# Shaping a nanobody against the copper chaperone PCu(A)C

The target was the copper chaperone PCu(A)C from Sphingomonadales.

Target sequence: MLKKMRKSHSRQAMLGFLAVLAACDTSPRVEAEDAVITLPALAGRPGAAYFRLETNQAGDRLLRVETDAAGRAELHETMTAGGMAGMAPLASAPFDTDGTLAFTPGGRHAMLFDMKPGFAAGSKAKMTFTFEKAPPLTIVADVRGPGQGSADHQGH

Starting nanobody, numbered sequentially along its chain: QLQLVESGGGLVQAGGSLRLSCTASGSAFEMGWFRQGPGKEREFVASIYVSLGITYYADSVKGRFTISRDNAKNTLYLQMNSLKSEDTAVYYCAASTTPDVFPDFTHWGKGTRVTVSS

Folding the sequences together gives this model.
């Protein structure tokens, strides 16, 4: 009886034990998804990085983004308040209270300066995220073709 | 709606300077200068993100051209120094009203001609 109960409990405990172990990880960490580098359409213009981050660390914030596809990156947000459209620099970006942080087109982005050769559409690039609390995260991002059509109206 | 009017084009000797102006009738997210030389496609020259003041230049004009803006007058400038014969073109003021890193320049002036003589 005890051995049969141990086997049955062991199988359910192993499933529950694995789930509980995954849920009990309290080390500060961040996960990234949907990470993309968008190339500029015009030479000499910046690219952009977009991504979604999730943290298990309350009150954390993104401080910096780096990539081997560009010389430097700056965090910016797009603003439309007061009837004026513009960009503002971000010294850092705090995670929302639910532990999420989204950098999406039309919102926040990492503006990428001095885009390097060798990163064509369909290639891969490394991105490194630096946080206030969590250790740095390095991931592989997809490099995508230009984010906008040409400034040339005749391209239709 | 948004209208762009260029001025300041003309004939200038190589090595000389010229200042172009573009007055806008309304707000823009990004403003810039493009040019089209004889037998060439229209090309990017310089731009400015209006709210940030961040500027970009084509490699062919870096160090010689300066883009700037007077927000009170809603006027964009292009200071062109050390002019070369290859700078001969019609210069167009352009604007984007889309708040995006990758603007679509959908508003264009009629252009102002710059001729650089040897």
């Amino acid at each position: 009886m005890l051995k049969k109960m141990r086997k049955s409990h062991s199988r359910q405990a192993m499933l529950g034990f694995l789930a509980v172990l995954a849920a009990c990880d309290t080390s500060p960490r961040v996960e990234a998804e949907d990470a993309v580098i968008t190339l500029p359409a015009l030479a000499g213009r910046p690219g952009a990085a977009y991504f979604r981050l999730e943290t298990n660390q309350a009150g954390d914030r993104l401080l910096r983004v780096e990539t081997d596809a560009a010389g430097r990156a700056e965090l910016h947000e797009t603003m439309t308040a007061g009837g004026m459209a513009g960009m503002a620099p971000l010294a850092s970006a705090p995670f929302d209270t639910d532990g999420t942080l989204a950098f999406t087109p039309g919102g926040r982005h990492a503006m990428l300066f001095d885009m390097k050769p060798g990163f064509a559409a369909g290639s891969k690039a490394k991105m490194t995220f630096t946080f206030e609390k969590a250790p740095p995260l390095t991931i592989v991002a997809d490099v995508r073709g230009p984010g906008q059509g040409s400034a040339d109206h005749q391209g239709h | 709606q948004l209208q762009l009017v260029e001025s300041g084009g003309g004939l200038v000797q190589a090595g000389g300077s010229l200042r172009l102006s573009c007055t806008a009738s309304g707000s823009a997210f990004e403003m810039g200068w493009f040019r089209q030389g004889p037998g060439k496609e229209r090309e990017f020259v310089a731009s400015i993100y209006v709210s940030l003041g961040i500027t970009y230049y084509a490699d062919s004009v870096k160090g010689r051209f300066t883009i700037s803006r007077d927000n009170a007058k809603n006027t964009l400038y292009l200071q062109m120094n050390s002019l070369k014969s290859e700078d001969t073109a019609v210069y167009y003021c352009a604007a984007s009203t889309t708040p995006d890193v990758f603007p679509d320049f959908t508003h264009w002036g009629k252009g102002t001609r710059v001729t650089v003589s040897s």

All structures and outcomes were computed by a predictive model, and none was measured in a laboratory.

## Round 1: I54L + F102T

Binder Ile54 only grazed target His76, while binder Phe102 lay against target Thr38, Pro40, Gly47, Ala48 and Gly147. The modelled interaction got stronger, and the variant became the reference, the design on which further substitutions were made and judged.

In a shifted pose, Leu54 reached target Met111 and Phe113, and Thr102 kept target Thr38, Pro40 and Gly47. Leucine may suit that hydrophobic patch, and the smaller threonine may have let the binder settle differently, but their contributions could not be separated.

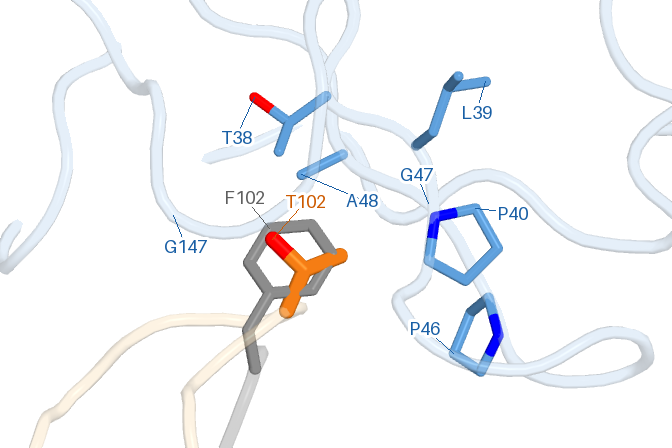
F102T beside target Thr38, Pro40 and Gly47, with the old side chain gray, the new one orange and target residues blue. The close-ups each come from a single predicted structure, whose polar contacts are dashed; the text follows the consensus of the predictions, so the two can differ.

## Round 2: L52F + Y56E + T98S

Binder Leu52 touched target His76, Met87 and Met111, and binder Tyr56 covered target Gly44, Arg45 and Pro46. Binder Thr98 had no steady partner. The combination was predicted to be severely damaging.

The variant could not be placed reliably, so its contacts were unknown. Crowding at position 52 and the exchange of an aromatic ring for a charge at 56 were both plausible causes.

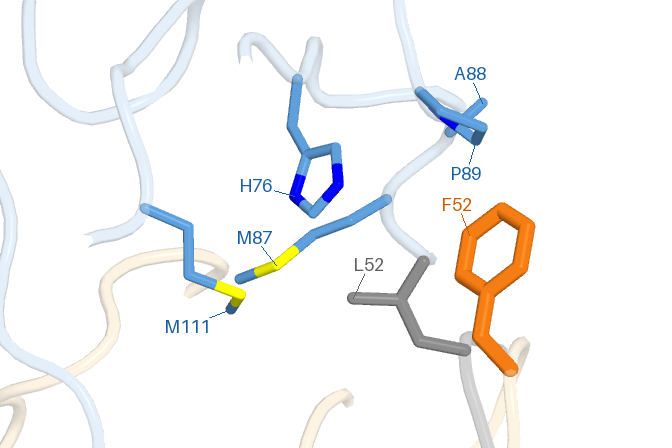
L52F, overlaid on the reference pose, near target His76, Met87 and Met111.

## Round 3: L52W + D100V

Binder Leu52 again started against target His76, Met87 and Met111, while binder Asp100 hydrogen-bonded to target Tyr50. With both replaced, the modelled interaction became much weaker.

No dependable binding arrangement emerged. Tryptophan may be too bulky for the leucine's site, and a valine side chain cannot make the aspartate's hydrogen bond.

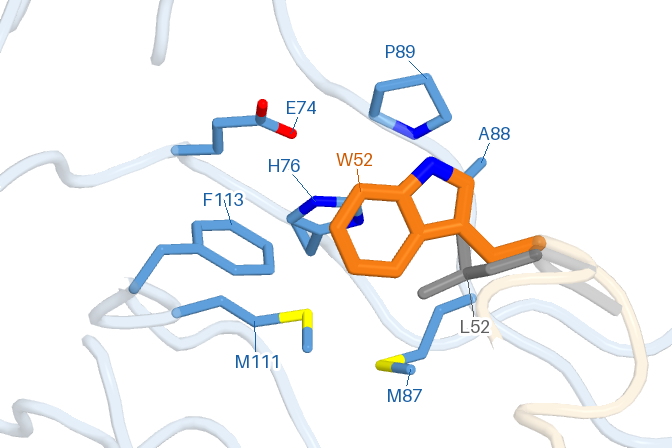
L52W with target His76, Met87, Met111 and Phe113.

## Round 4: D104P + T106N

Neither Asp104 nor Thr106 of the binder made lasting contact with the target. The pair was predicted to be advantageous and was carried forward.

The new residues had no steady contacts either. Nearby binder Thr102, however, traded its packing against target Thr38 for contact with Pro146 and a hydrogen bond to the Gly147 backbone. The benefit was probably indirect, perhaps through a reshaped loop, since proline restricts the backbone, although neither substitution was tested alone.

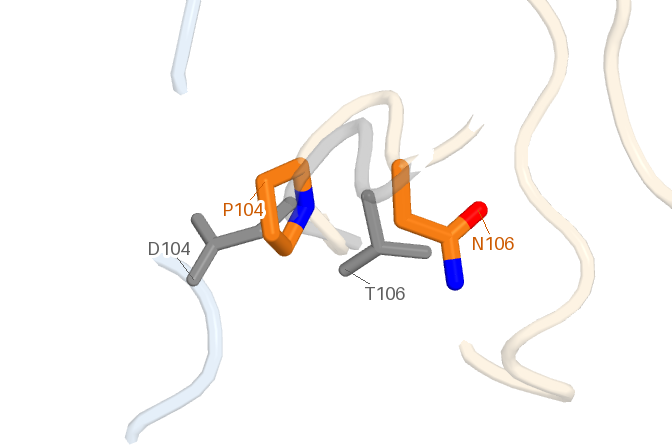
D104P + T106N on the binder, with no target residue near enough to be drawn.

## Round 5: Y56L

The ring of binder Tyr56 rested along the target loop formed by Gly44, Arg45 and Pro46. Leucine weakened the modelled interaction.

Leu56 kept target Pro46 and reached Phe113 but left Gly44 and Arg45. Other contacts also lapsed, including that of binder Leu52 with target Met111. A flat ring probably covers this loop better than a branched chain, so hydrophobicity alone seemed insufficient.

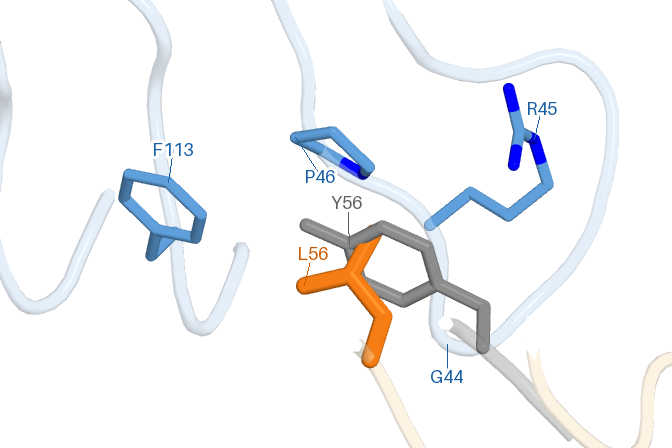
Y56L beside target Gly44, Arg45, Pro46 and Phe113.

## Round 6: P99Y

Binder Pro99 sat against target Gly106, their backbones joined by a hydrogen bond. The substitution was predicted to be damaging.

Tyr99 touched target Thr78 instead, and the link to Gly106 disappeared. A compact, rigid proline probably allows a close approach of the backbones that tyrosine does not.

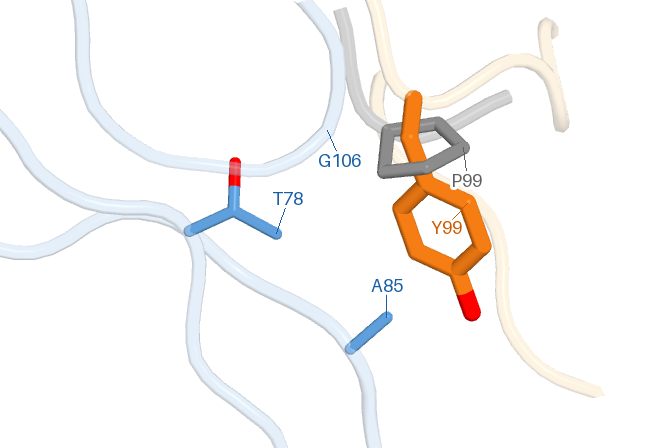
P99Y with target Thr78, Ala85 and Gly106.

## Round 7: P103A

Binder Pro103 had no consistent partner on the target. Alanine made the modelled interaction much stronger, and this variant became the reference.

Ala103 itself merely brushed target Gly147. Elsewhere, binder Ser27 gained a hydrogen bond to the backbone of target Ala85, while binder Leu54 and Val101 gained contact with target Met111 and Met87, respectively. Removing proline's constraint may have let the loop, and with it the whole binder, seat more closely.

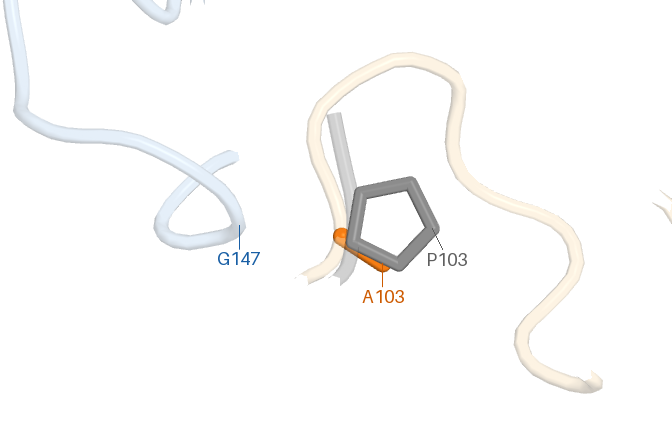
P103A near target Gly147.

## Round 8: F29S + L52V + T102F

Binder Phe29 covered target Thr78 and Ala85 to Met87, and binder Leu52 met target His76, Met87 and Met111. Binder Thr102 hydrogen-bonded to target Thr38 and the Gly147 backbone. The prediction was of heavy damage.

The model found no trustworthy placement for this variant. Two hydrophobic side chains had shrunk and a hydrogen-bonding one had become a bulky ring, and any of these changes could have spoiled the fit.

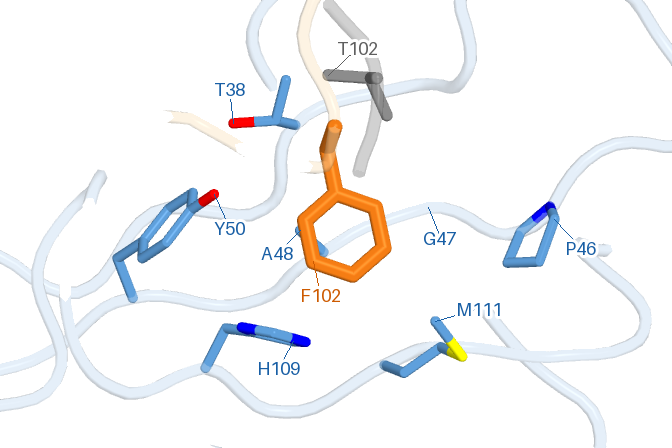
T102F among target Thr38, Pro46, Gly47 and Ala48.

## Round 9: Y49L + D100N

Binder Tyr49 hydrogen-bonded to target Arg45 and leaned on Pro46 and Met111, while binder Asp100 bonded to target Tyr50. The modelled interaction weakened sharply.

Asn100 preserved the bond to Tyr50, but Leu49 lost the tyrosine's partners and touched only target Met87. This pointed to the missing ring at position 49, though the loss of charge at 100 may also have mattered.

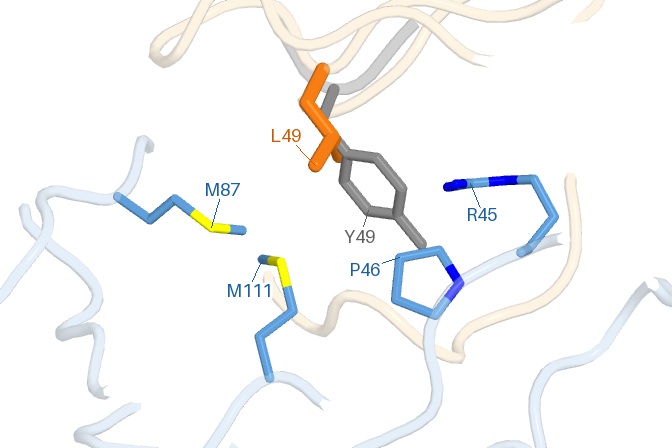
Y49L with target Arg45, Pro46, Met87 and Met111.

## Round 10: L52Y + Y56M + V101M

Binder Leu52 adjoined target His76, Met87 and Met111, and binder Tyr56 lined target Gly44 to Pro46. Binder Val101 sat among target Pro46, Ala48, Met87, His109 and Met111. Together the substitutions were predicted to be highly damaging.

Tyr52 gained a hydrogen bond to target Glu74 but left Met111. Met56 lost target Gly44, and both Met101 and binder Phe29 lost target Met87. The new polar contact apparently could not offset the disturbed packing around the target's methionines.

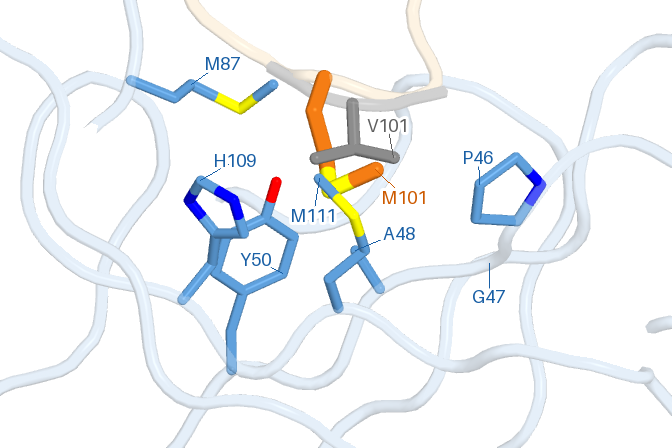
V101M among target Pro46, Ala48, Met87, His109 and Met111.

## Round 11: F29L + T98D + A103P

Binder Phe29 lay over target Thr78 and Ala85 to Met87, binder Thr98 lacked a steady contact, and binder Ala103 skimmed target Gly147. A far weaker modelled interaction resulted.

Leu29 kept the same neighbours, Asp98 found no stable partner, and Pro103 made only glancing contacts. Binder Val101 lost target Pro46, and binder Tyr49 lost its bond to target Arg45. The restored proline was the leading suspect, since it reversed the single substitution of round 7.

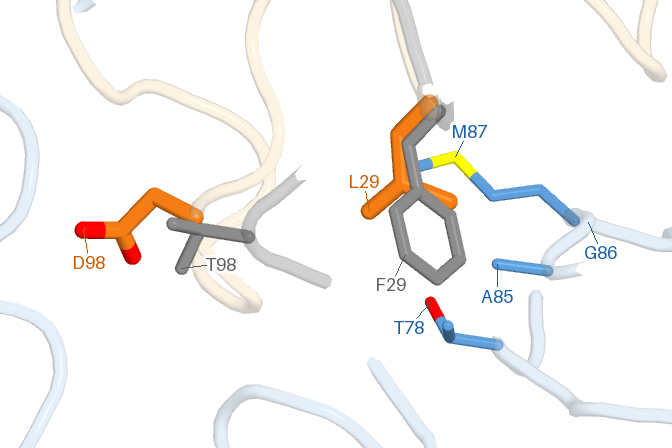
F29L + T98D, with target Thr78, Ala85, Gly86 and Met87.

## Round 12: Y49F + T98D + V101F

Binder Tyr49 bonded to target Arg45 and touched Pro46 and Met111, while binder Thr98 remained unengaged. Binder Val101 occupied the site lined by target Pro46, Ala48, Met87, His109 and Met111. The set was predicted to be advantageous, and all three substitutions entered the reference.

Phe49 gave up the hydrogen bond but kept the packing, suggesting that the ring mattered more than the hydroxyl. Phe101 retained the valine's partners and added target Gly47, while Asp98 still had none. Binder Asp100 also gained a hydrogen bond to target Thr38. Fuller occupation of the largely hydrophobic site by Phe101 was a reasonable explanation, but no variant isolated it.

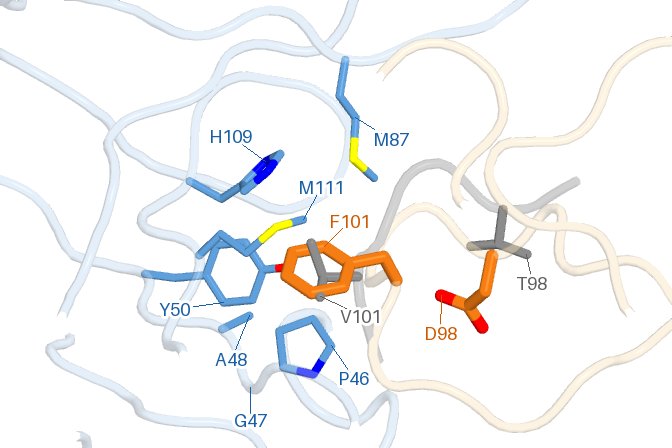
V101F + T98D, with target Pro46, Gly47, Ala48, Met87, His109 and Met111.

## Round 13: Y56A

In the reference, binder Tyr56 lay against target Arg45 and Pro46. Trimming it to alanine left the modelled interaction much weaker.

Ala56 reached only Arg45, and the backbone bond between binder Pro99 and target Gly106 was lost. Taken with the milder loss for leucine in round 5, this suggested that position 56 needs a broad side chain to brace the binder on the target loop.

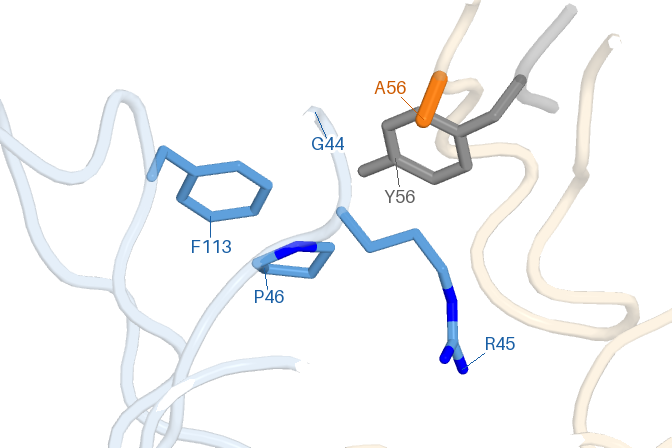
Y56A beside target Gly44, Arg45 and Pro46.

## Round 14: F101I + T102S

Binder Phe101 touched target Pro46 to Ala48, Met87, His109 and Met111. Binder Thr102 nestled against target Thr38 to Pro40, Gly47 and Ala48, with hydrogen bonds to Thr38, Ala41 and Gly147. The modelled interaction got weaker.

Ile101 lost target Pro46 and Gly47, although its backbone bonded to target Tyr50. Ser102 kept the hydrogen bonds, but its packing shrank to target Thr38 alone. The loss therefore probably came from reduced nonpolar contact at one or both positions.

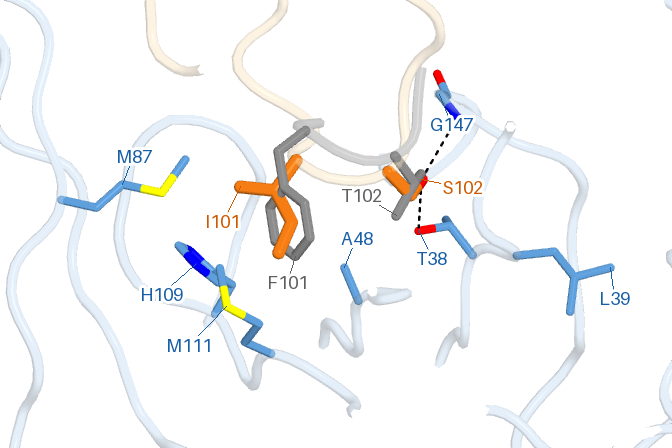
F101I + T102S with target Thr38, Ala48, Met87, His109 and Met111.

## Round 15: S27E + T102A

Binder Ser27 hydrogen-bonded to the backbone of target Gly83 and Ala85, and binder Thr102 to target Thr38, Ala41 and Gly147. Replacing both was predicted to do severe damage.

Glu27 merely rested against target Met84, and Ala102 kept only its backbone bond to target Ala41. Small hydroxyl-bearing residues probably suit both sites because they can donate hydrogen bonds at short range, which the side chains of glutamate and alanine ordinarily cannot.

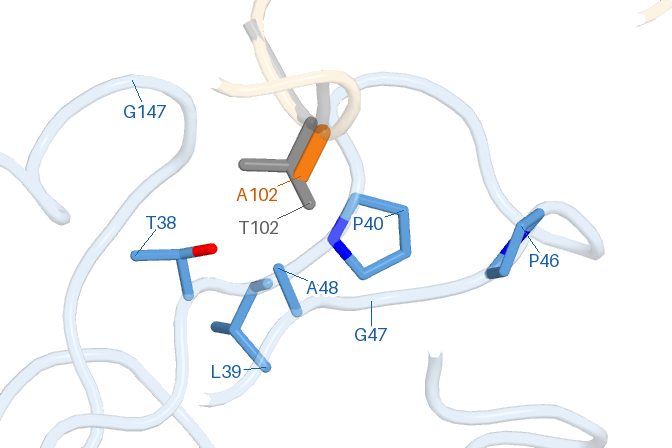
T102A near target Thr38, Pro40, Gly47 and Gly147.

## Round 16: F29L + F49Y + A103P

Binder Phe29 covered target Thr78 and Ala85 to Met87, and binder Phe49 met target Pro46 and Met111. Binder Ala103 lightly touched target Ala41, Pro146 and Gly147. The modelled interaction became far weaker.

Leu29 again kept its neighbours and Tyr49 regained the bond to target Arg45, but binder Asp100 lost its bond to target Thr38. Pro103, which only grazed target Gly147, may again have strained the loop. As in round 11, it came with F29L, whose own effect stayed unresolved.

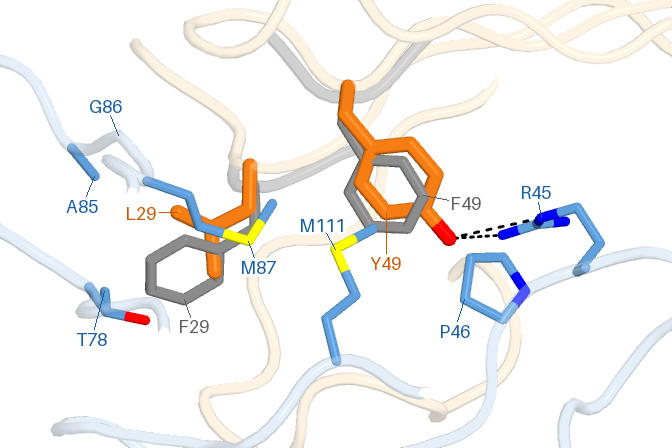
F29L + F49Y with target Arg45, Pro46, Thr78, Met87 and Met111.

## Round 17: S51W + L52W + F101Q

Binder Ser51 touched target Gly86 and bonded to the Met87 backbone, while binder Leu52 and Phe101 both met target Met87 and Met111, among other residues. This combination was predicted to be very damaging.

Trp51 reached target Met79 and Met84 but lost the hydrogen bond, and Trp52 exchanged target Met87 for Phe113. Gln101 held only target Met87 and His109. The large rings may have displaced the binder, and a polar amide was probably a poor match for the site at 101.

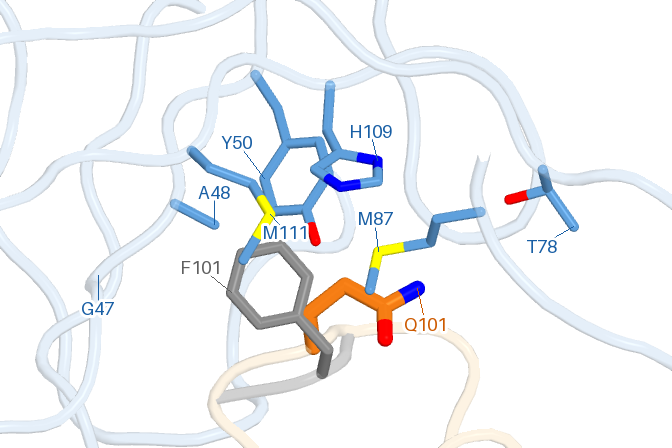
F101Q among target Ala48, Met87, His109 and Met111.

## Round 18: S51D

Binder Ser51 lay beside target Gly86 and hydrogen-bonded to the backbone of Met87. Aspartate was predicted to be tolerated, with essentially no change, and the reference kept its serine.

Asp51 maintained the hydrogen bond without touching target Gly86. A small polar residue able to make that bond may be enough here.

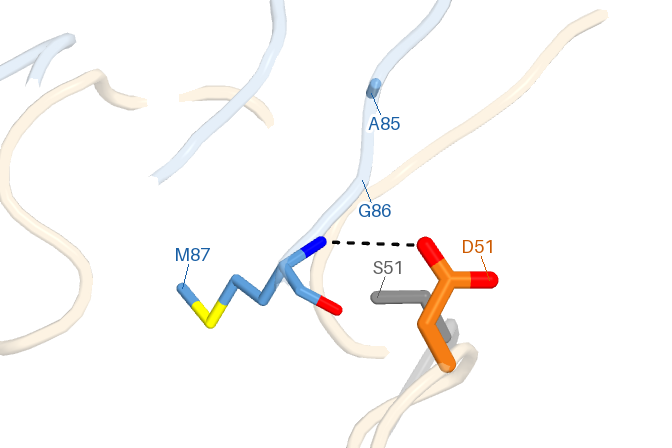
S51D beside target Ala85, Gly86 and Met87.

## The resulting design

The best design was that of round 12, whose modelled interaction was much stronger than the starting nanobody's. It carried Y49F + I54L + T98D + V101F + F102T + P103A + D104P + T106N.

Final sequence: QLQLVESGGGLVQAGGSLRLSCTASGSAFEMGWFRQGPGKEREFVASIFVSLGLTYYADSVKGRFTISRDNAKNTLYLQMNSLKSEDTAVYYCAASTDPDFTAPFNHWGKGTRVTVSS

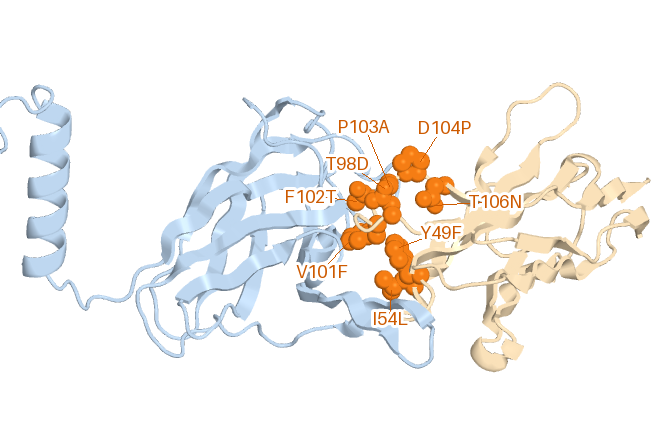
The final complex, with the target pale blue, the binder pale orange and side chains that differ from the start as orange spheres.

## What this target wants from a binder

The predictions favored well-fitted hydrophobic side chains around target Pro46, Met87, Met111 and Phe113, supplied by binder Phe29, Phe49, Leu52, Leu54 and Phe101. They also favored the broad ring of binder Tyr56 over target Arg45 and Pro46, and binder Pro99 close to target Gly106. Those two preferences came from single substitutions, whereas most others were inferred from combinations.

Around this core, the predictions favored short polar residues: binder Ser27 and a serine or aspartate at 51 facing the target backbone, and binder Asp100 and Thr102 bonding near target Thr38. Alanine was strongly preferred to proline at binder position 103, probably for the loop shape it allowed. The salt bridge from binder Glu30 to target Arg45 appeared in both the starting and final designs but was never tested.

The predictions argued against shrinking binder Tyr56, putting tyrosine at 99 or restoring proline at 103. With less certainty, they also argued against resizing Leu52, removing the ring at 49, making 101 polar or replacing Thr102.